# Mutating a minibinder against a Moraxella phosphoribosyltransferase domain

A surface that mixes hydrophobic and charged groups poses a double problem: a binder must cover the nonpolar patches while leaving each charge with water or a partner. This site, on a phosphoribosyltransferase domain-containing protein from Moraxella pluranimalium, spread such a mixture across helices, strands and loops.

Target sequence: MTTTRTVRLYPVSYYQYPVNRLITRLKDHEDVVALMALGELLRTMPKPSVCHADNTVIIPVPTTTSRIRQRGFDPVLLLAKHLAHQWQLPIWQGLIRHGGKVHQRGLDKQARMANIQGDFEMIGKVQATYAIIFDDVATTGTTLQAIAKAVLAKQPTLKLMAICMAHGSPMMGLPVA

The 67-residue starting binder met it with two helices and a C-terminal loop.

Starting sequence: DEEEEEEDEEELDALLERVRAILRRGFSKEEARAIVAIFRRAGRLILRIRRESGEPGPRVDPTFEEQ

A model of the two together, with the target as the first chain:
């Protein structure tokens, strides 16, 4: 068994033209045309055969509080809703992100910011056998690993996978080997 | 081929800009049907551009089964 209980990631595409521009337009300009075009690409993803509405949920990766506070616009949730509709599966939104957290003693700000990033917590329990974590862009998988760790700590028998709209490529600034 | 990829990219951009223009001014029922057709064609172009750029073909289907 493993300290490396890894969640398998199934990307819909890679973060390169045209998908990278569509995602950018969705995130920066709330471009509904980009959302619908990405939705056509989501139609190419087959549902896992074991998944049904009564045994599976989709868990969208939560956005930061500042973006929700600003407009209530959540591109990850919108893309996840497209997938949920296509697959006839429910969305579960009990995952919260603690990153960028308040500190009360300002003086330790740098140290706390380093520890706060990536902290996830489940509010409640998933009433399902399978959970599908959905994100818009995944690069190293660090966020997905943190989420899987938080979820499995609370529900160790839950079966997980991850899906992202676009997986990072060397062109996203990752080091070239 | 590089020339085919450039033509497909230009076609995709033109299709999406046409939809944006239609949505800005509003649309009739007839235009709604055209918009759906445009998105279907855009989806096919996205898939073609992916293949032309060397993006891997069909990947392993999502599954909860181990290897």
């Amino acid at each position: 068994m493993t300290t490396t209980r890894t969640v398998r990631l199934y990307p819909v595409s890679y973060y390169q033209y045209p998908v990278n521009r569509l995602i950018t337009r969705l995130k920066d300009h709330e471009d509904v045309v980009a959302l619908m075009a990405l939705g056509e690409l989501l139609r190419t993803m087959p549902k896992p055969s074991v998944c049904h509405a009564d045994n599976t949920v989709i868990i969208p990766v939560p956005t930061t509080t500042s973006r929700i506070r600003q407009r209530g616009f959540d591109p990850v949730l919108l893309l996840a809703k497209h997938l949920a509709h296509q697959w006839q599966l429910p969305i579960w939104q009990g995952l919260i992100r603690h990153g960028g957290k308040v500190h009360q003693r300002g003086l330790d700000k740098q140290a706390r910011m380093a520890n706060i990033q990536g902290d996830f917590e489940m509010i409640g329990k998933v009433q399902a056998t399978y959970a599908i974590i959905f994100d818009d862009v995944a690069t190293t998988g660090t966020t997905l690993q943190a989420i899987a760790k938080a979820v499995l700590a609370k529900q160790p028998t839950l079966k997980l996978m991850a899906i992202c709209m676009a997986h990072g490529s060397p062109m996203m600034g990752l080091p070239v080997a | 081929d590089e020339e085919e990829e450039e033509e497909d990219e230009e076609e995709l951009d033109a299709l999406l800009e046409r939809v944006r223009a239609i949505l800005r001014r509003g649309f009739s029922k007839e235009e709604a049907r055209a918009i759906v057709a445009i998105f279907r064609r855009a989806g096919r172009l996205i898939l073609r551009i992916r293949r032309e750029s060397g993006e891997p073909g069909p990947r392993v289907d999502p599954t909860f089964e181990e290897q």

All structures and binding effects described here were computed, so they are plausible estimates rather than measurements. Each design was made from, and compared with, the best so far, called the reference. Residues belong to the binder unless marked as the target's.

## Design 1: Gly43 to Ala and Glu65 to Arg

Predicted affinity decreased sharply with this pair. Gly43, in the second helix, had grazed target Glu40, and loop residue Glu65 had grazed target Arg8 and Val50. Crowding or charge repulsion may have contributed, but the binder could not be placed reliably.

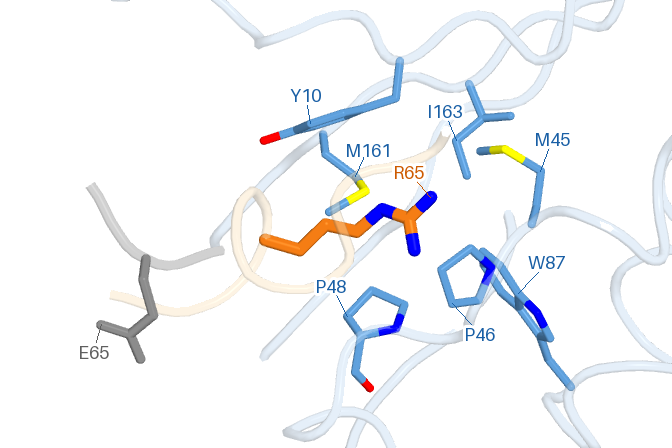
Glu65 to Arg, overlaid on the earlier pose, with the old side chain gray, the new orange, and target residues including Tyr10 and Pro48 blue. The close-ups each come from a single predicted structure, whose polar contacts are dashed; the text counts only contacts that most of the models share.

## Design 2: Asp13 to Glu and Phe64 to Pro

These mutations left predicted affinity about the same. In the first helix, Glu13 kept the hydrogen bond to target Tyr17 and added a salt bridge to target Arg21. Pro64 gave up phenylalanine's packing against a largely hydrophobic target patch around Val50, Tyr130 and Met161. Gains and losses may have balanced.

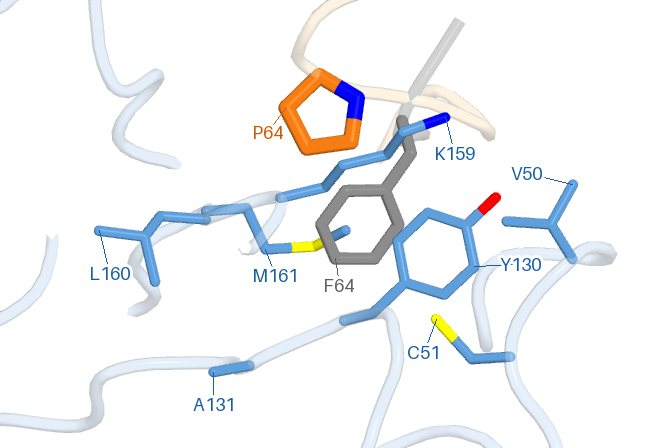
Phe64 to Pro, with target Val50, Tyr130 and Met161.

## Design 3: Pro56 to Ile and Phe64 to Pro

Together, these loop mutations decreased predicted affinity. Pro56 had rested against target Tyr14, and no dependable model of the new contacts emerged. Since Pro64 had been tolerated in design 2, suspicion fell on the loss of the rigid ring at position 56.

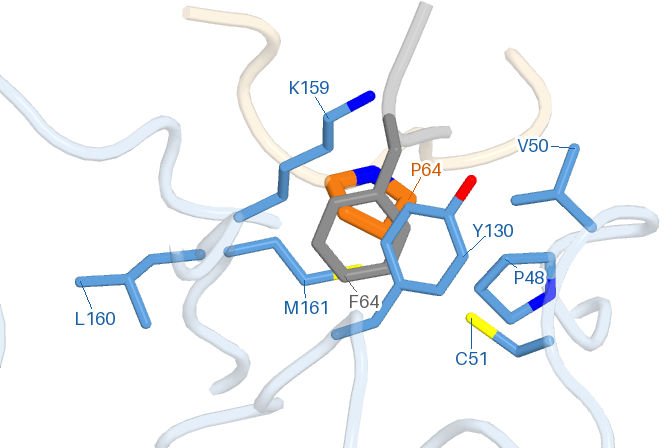
Phe64 to Pro, with target Pro48, Val50 and Tyr130.

## Design 4: Pro56 to Ile and Thr63 to Leu

A large decrease in predicted affinity followed. The backbone of Thr63 had hydrogen-bonded to target Tyr10, but the new arrangement was uncertain. A second setback with Ile56 suggested, without proving, that proline helped shape the loop.

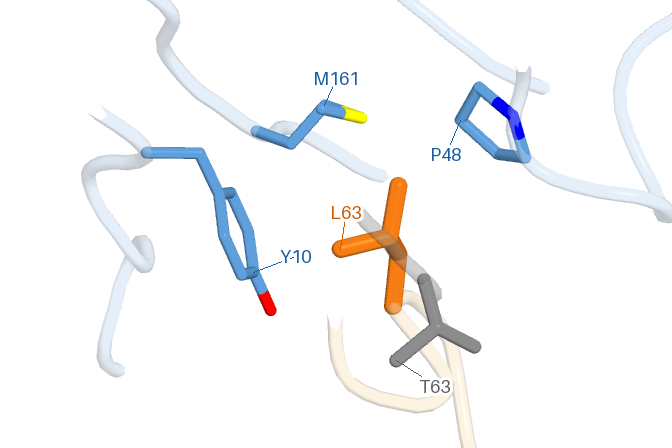
Thr63 to Leu, with target Tyr10, Pro48 and Met161.

## Design 5: Ala42 to Ile and Asp61 to Arg

Predicted affinity increased greatly, and this design became the reference. In the second helix, Ile42 brushed target Ala37, where alanine had made no lasting contact. In the loop, Arg61 retained packing against target Pro46 and added a hydrogen bond to the backbone of target Lys47. Either the added hydrophobic bulk or arginine's reach as a hydrogen-bond donor could have helped.

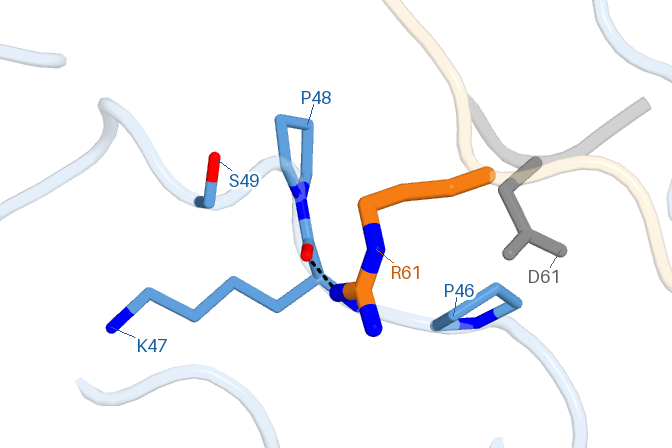
Asp61 to Arg, with target Pro46, Lys47 and Pro48.

## Design 6: Arg61 to Asp and Pro62 to Leu

This combination decreased predicted affinity. Pro62 had nestled against target Tyr10, Met45, Pro46 and Met161. The binder now shifted, with Asp61 forming a salt bridge to target Arg8 and Leu62 meeting target Leu9 and Leu144. The new contacts apparently did not make up for the old.

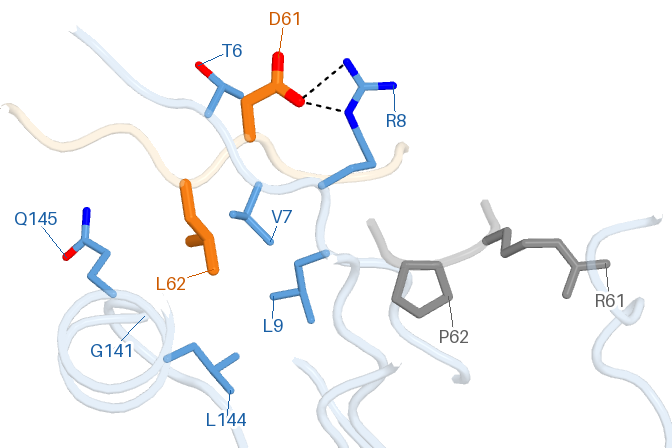
Arg61 to Asp and Pro62 to Leu, with the old binder overlaid on the new pose beside target Arg8, Leu9 and Leu144.

## Design 7: Glu9 to Ile and Val60 to Tyr

Predicted affinity was essentially unchanged. In the first helix, Ile9 lay against target Tyr17 as glutamate had. Tyr60 turned a glancing loop contact with target Tyr10 into fuller packing, while Ile49 lost contact with target Tyr17.

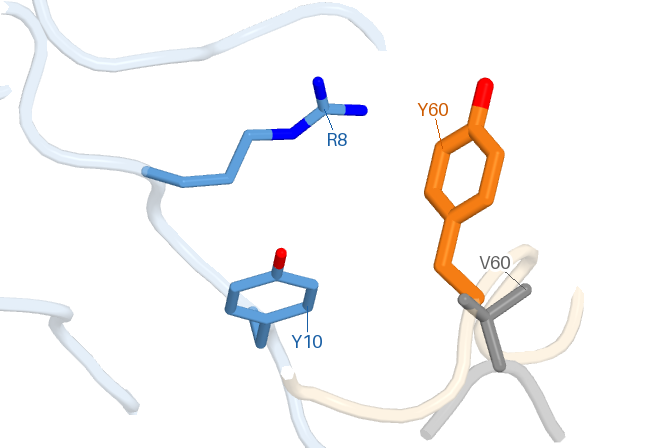
Val60 to Tyr, with target Arg8 and Tyr10.

## Design 8: Phe64 to Pro and Glu66 to Leu

The pair made little difference to predicted affinity. Pro64 covered much of phenylalanine's patch this time, and Leu66 leaned on target Lys159, which glutamate had only skimmed. One set of nonpolar contacts seemed to substitute for another.

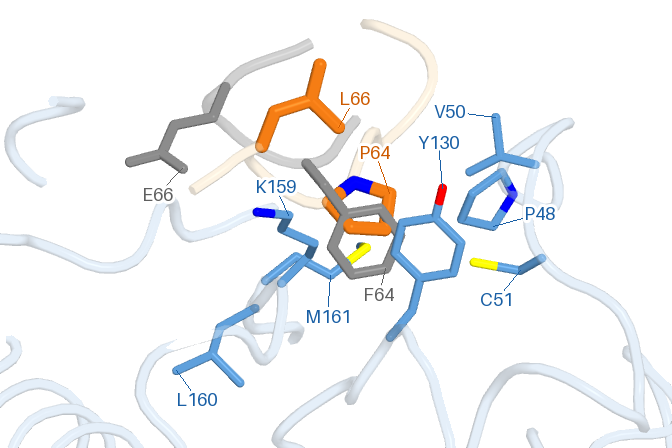
Phe64 to Pro and Glu66 to Leu, with target Val50, Tyr130 and Lys159.

## Design 9: Ser53 to Asn and Phe64 to Tyr

Predicted affinity held roughly steady. Near the end of the second helix, Asn53 exchanged serine's hydrogen bond to target Gln16 for one to the backbone of target Tyr17. Tyr64 made no persistent contact, suggesting that phenylalanine's extensive packing was dispensable.

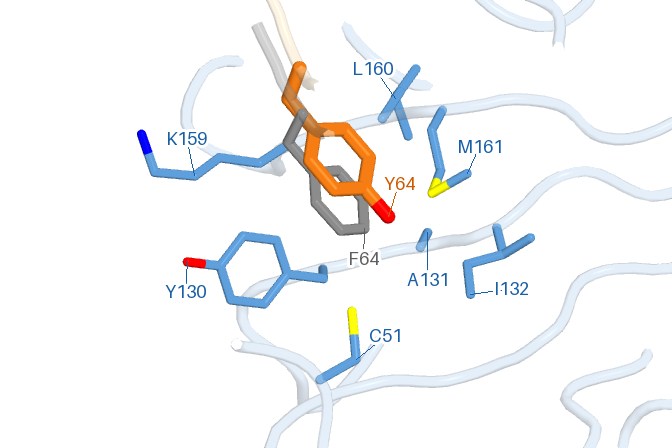
Phe64 to Tyr, with target Tyr130, Ile132 and Met161.

## Design 10: Glu65 to Met and Glu66 to Asn

Removing these two charges scarcely altered predicted affinity. Met65 touched target Arg8 as glutamate had, Asn66 found no stable partner, and Gln67 gained contacts with target Lys159 and Leu160. The acidic side chains at this end appeared to contribute little.

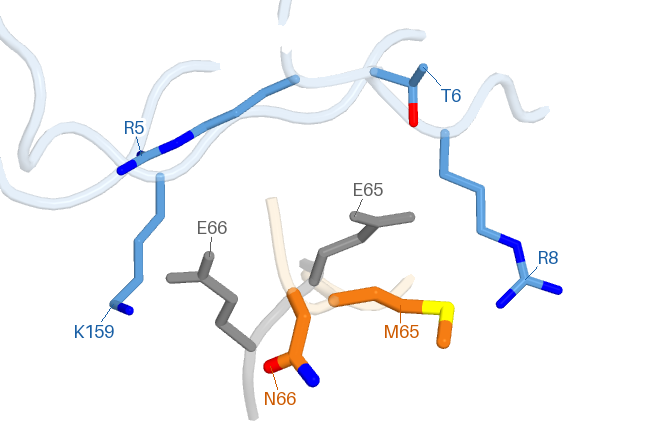
Glu65 to Met and Glu66 to Asn, with target Arg5, Arg8 and Lys159.

## Design 11: Arg50 to Met and Glu55 to Asp

These mutations increased predicted affinity and joined Ile42 and Arg61 in the reference. In the second helix, Met50 gave up arginine's hydrogen bond to the backbone of target Val12 but gained packing against target Val19 and Leu41. A flexible, uncharged side chain plausibly suited these nonpolar neighbours.

The shorter Asp55 kept the loop's hydrogen bond to the backbone of target Tyr14 but lost those to target Ser13 and Gln16. Neither mutation was tested alone.

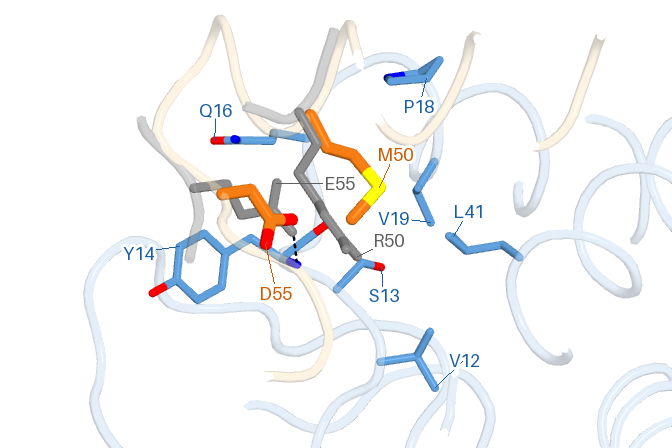
Arg50 to Met and Glu55 to Asp, with target Tyr14, Val19 and Leu41.

## Design 12: Arg20 to Tyr and Phe64 to Tyr

Predicted affinity decreased steeply. Arg20, in the first helix, had formed a salt bridge with target Asp31 and rested on target Val33. The new complex could not be modelled with confidence, but the earlier tolerance of Tyr64 pointed toward position 20.

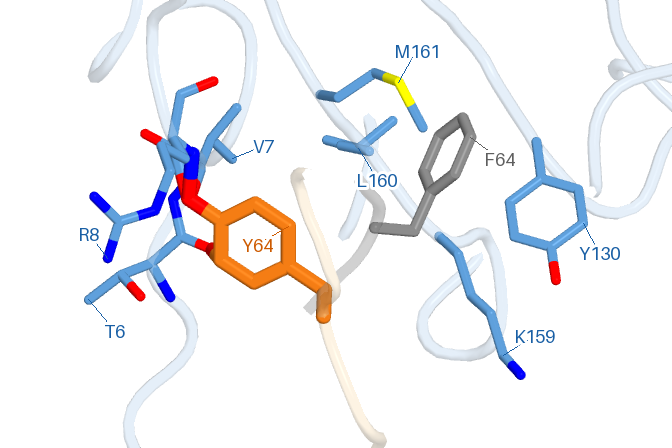
Phe64 to Tyr, with target Arg8, Tyr130 and Met161.

## Design 13: Leu16 to Val and Arg20 to Phe

The result was a large decrease in predicted affinity. Leu16 had contacted target Leu22, whereas Val16 met target Val33. Phe20 also lay against target Val33 but could not pair with target Asp31, suggesting that packing alone was insufficient there.

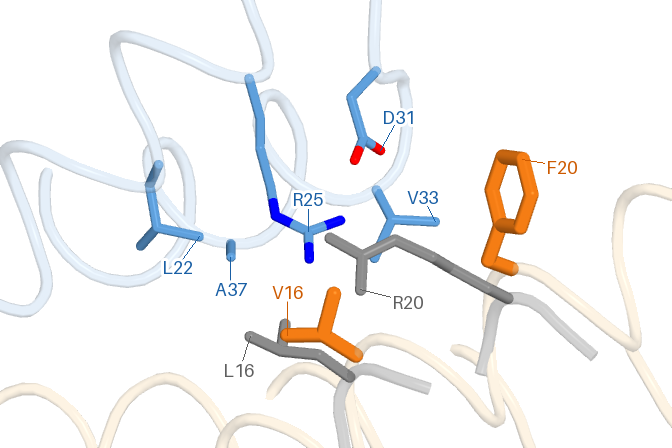
Leu16 to Val and Arg20 to Phe, with target Leu22, Asp31 and Val33.

## Design 14: Pro58 to Phe and Thr63 to Phe

With these aromatic loop residues, predicted affinity stayed about level. Phe58 reached further than proline, touching target Trp87 and Ile163, and formed a backbone hydrogen bond with target Val12. Phe63 lost threonine's hydrogen bonds to target Tyr10, perhaps offsetting that gain.

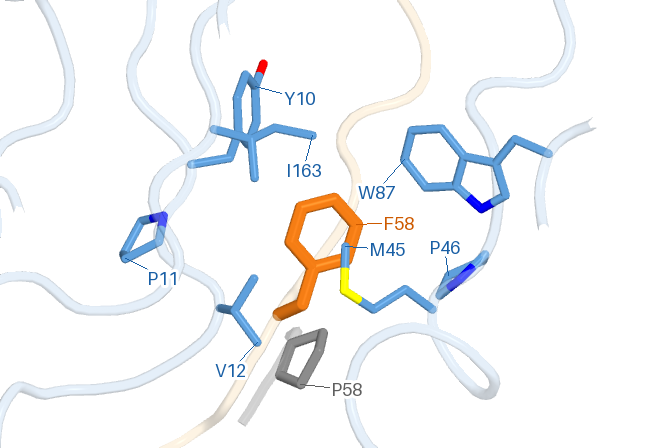
Pro58 to Phe, with target Val12, Trp87 and Ile163.

## Design 15: Phe39 to Leu and Phe64 to Pro

No appreciable change in predicted affinity resulted. In the second helix, Leu39 kept contact with target Met36 and Glu40 but not target Val33 and Ala37, while Pro64 covered less of its patch. Leu16 picked up target Val33, possibly compensating.

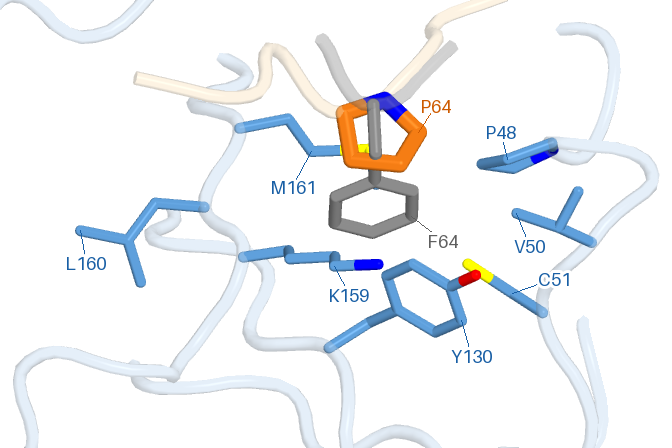
Phe64 to Pro, with target Val50, Tyr130 and Met161.

## Design 16: Arg20 to Tyr and Leu47 to Asp

This pair greatly decreased predicted affinity. Leu47, in the second helix, had packed against target Leu41 and Thr44. Placing a carboxylate there, on top of losing the Arg20 salt bridge, was probably costly, although no reliable structure emerged to show it.

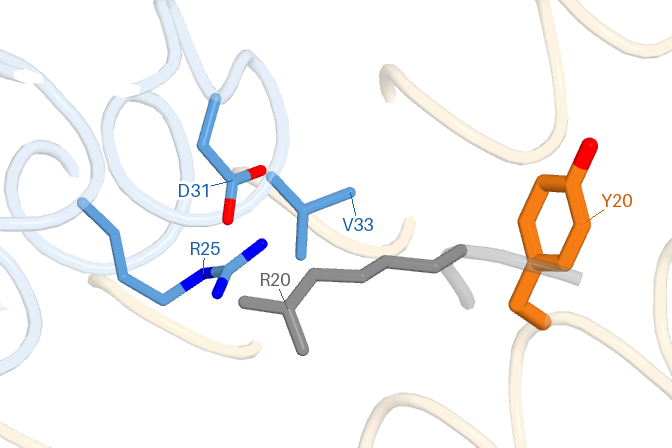
Arg20 to Tyr, overlaid on the earlier pose, with target Arg25, Asp31 and Val33.

## Design 17: Arg20 to Asn and Phe39 to His

Predicted affinity decreased sharply with these polar replacements. Asn20 offered target Asp31 a hydrogen bond in place of the salt bridge, and Arg40 lost its own bridge to target Glu40. His39 kept the same partners as the tolerated Leu39, again implicating position 20, though histidine's polarity may also have mattered.

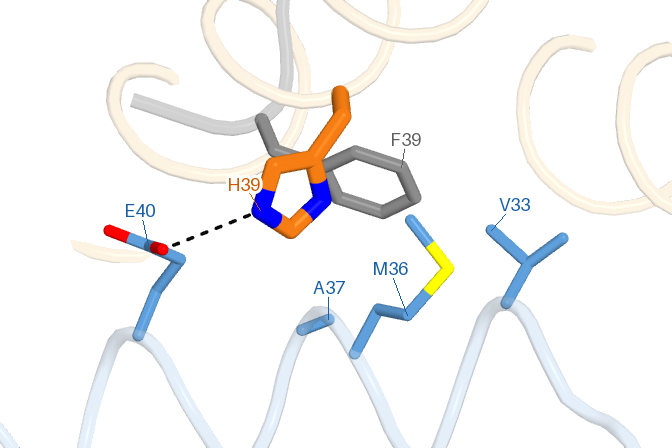
Phe39 to His, with target Val33, Met36, Ala37 and Glu40.

## What the predictions favored

Design 11 was the best overall, with predicted affinity greatly increased over the start. It carried Ala42 to Ile, Arg50 to Met, Glu55 to Asp and Asp61 to Arg.

Final sequence: DEEEEEEDEEELDALLERVRAILRRGFSKEEARAIVAIFRRIGRLILRIMRESGDPGPRVRPTFEEQ

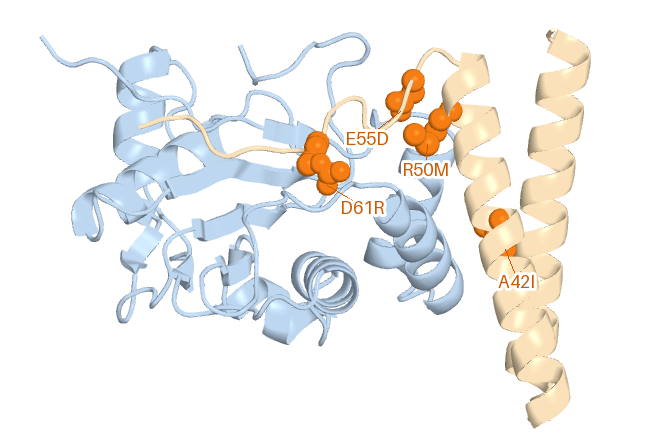
The final complex, with the target pale blue, the binder pale orange, and side chains that differ from the start as orange spheres.

The predictions favored a hydrophobic face on the second helix, where Ile42, Ile46, Leu47, Ile49 and Met50 covered the target surface around Pro18, Val19, Ala37 and Leu41. Polar partners bordered it: Arg20 paired with target Asp31, while Asp55 and Arg61 hydrogen-bonded to the target backbone at Tyr14 and Lys47. Pro56 and Pro62 supplied compact, rigid contacts in the loop. Phe64, despite its broad packing, could be replaced in several designs without predicted cost.

The predictions disfavored every design that replaced Arg20, Pro56 or Pro62, along with the one containing Asp47 and the one combining Ala43 with Arg65. Because mutations always came in pairs, each single-residue preference remained an inference, and the best supported was to keep a long, positively charged side chain opposite target Asp31.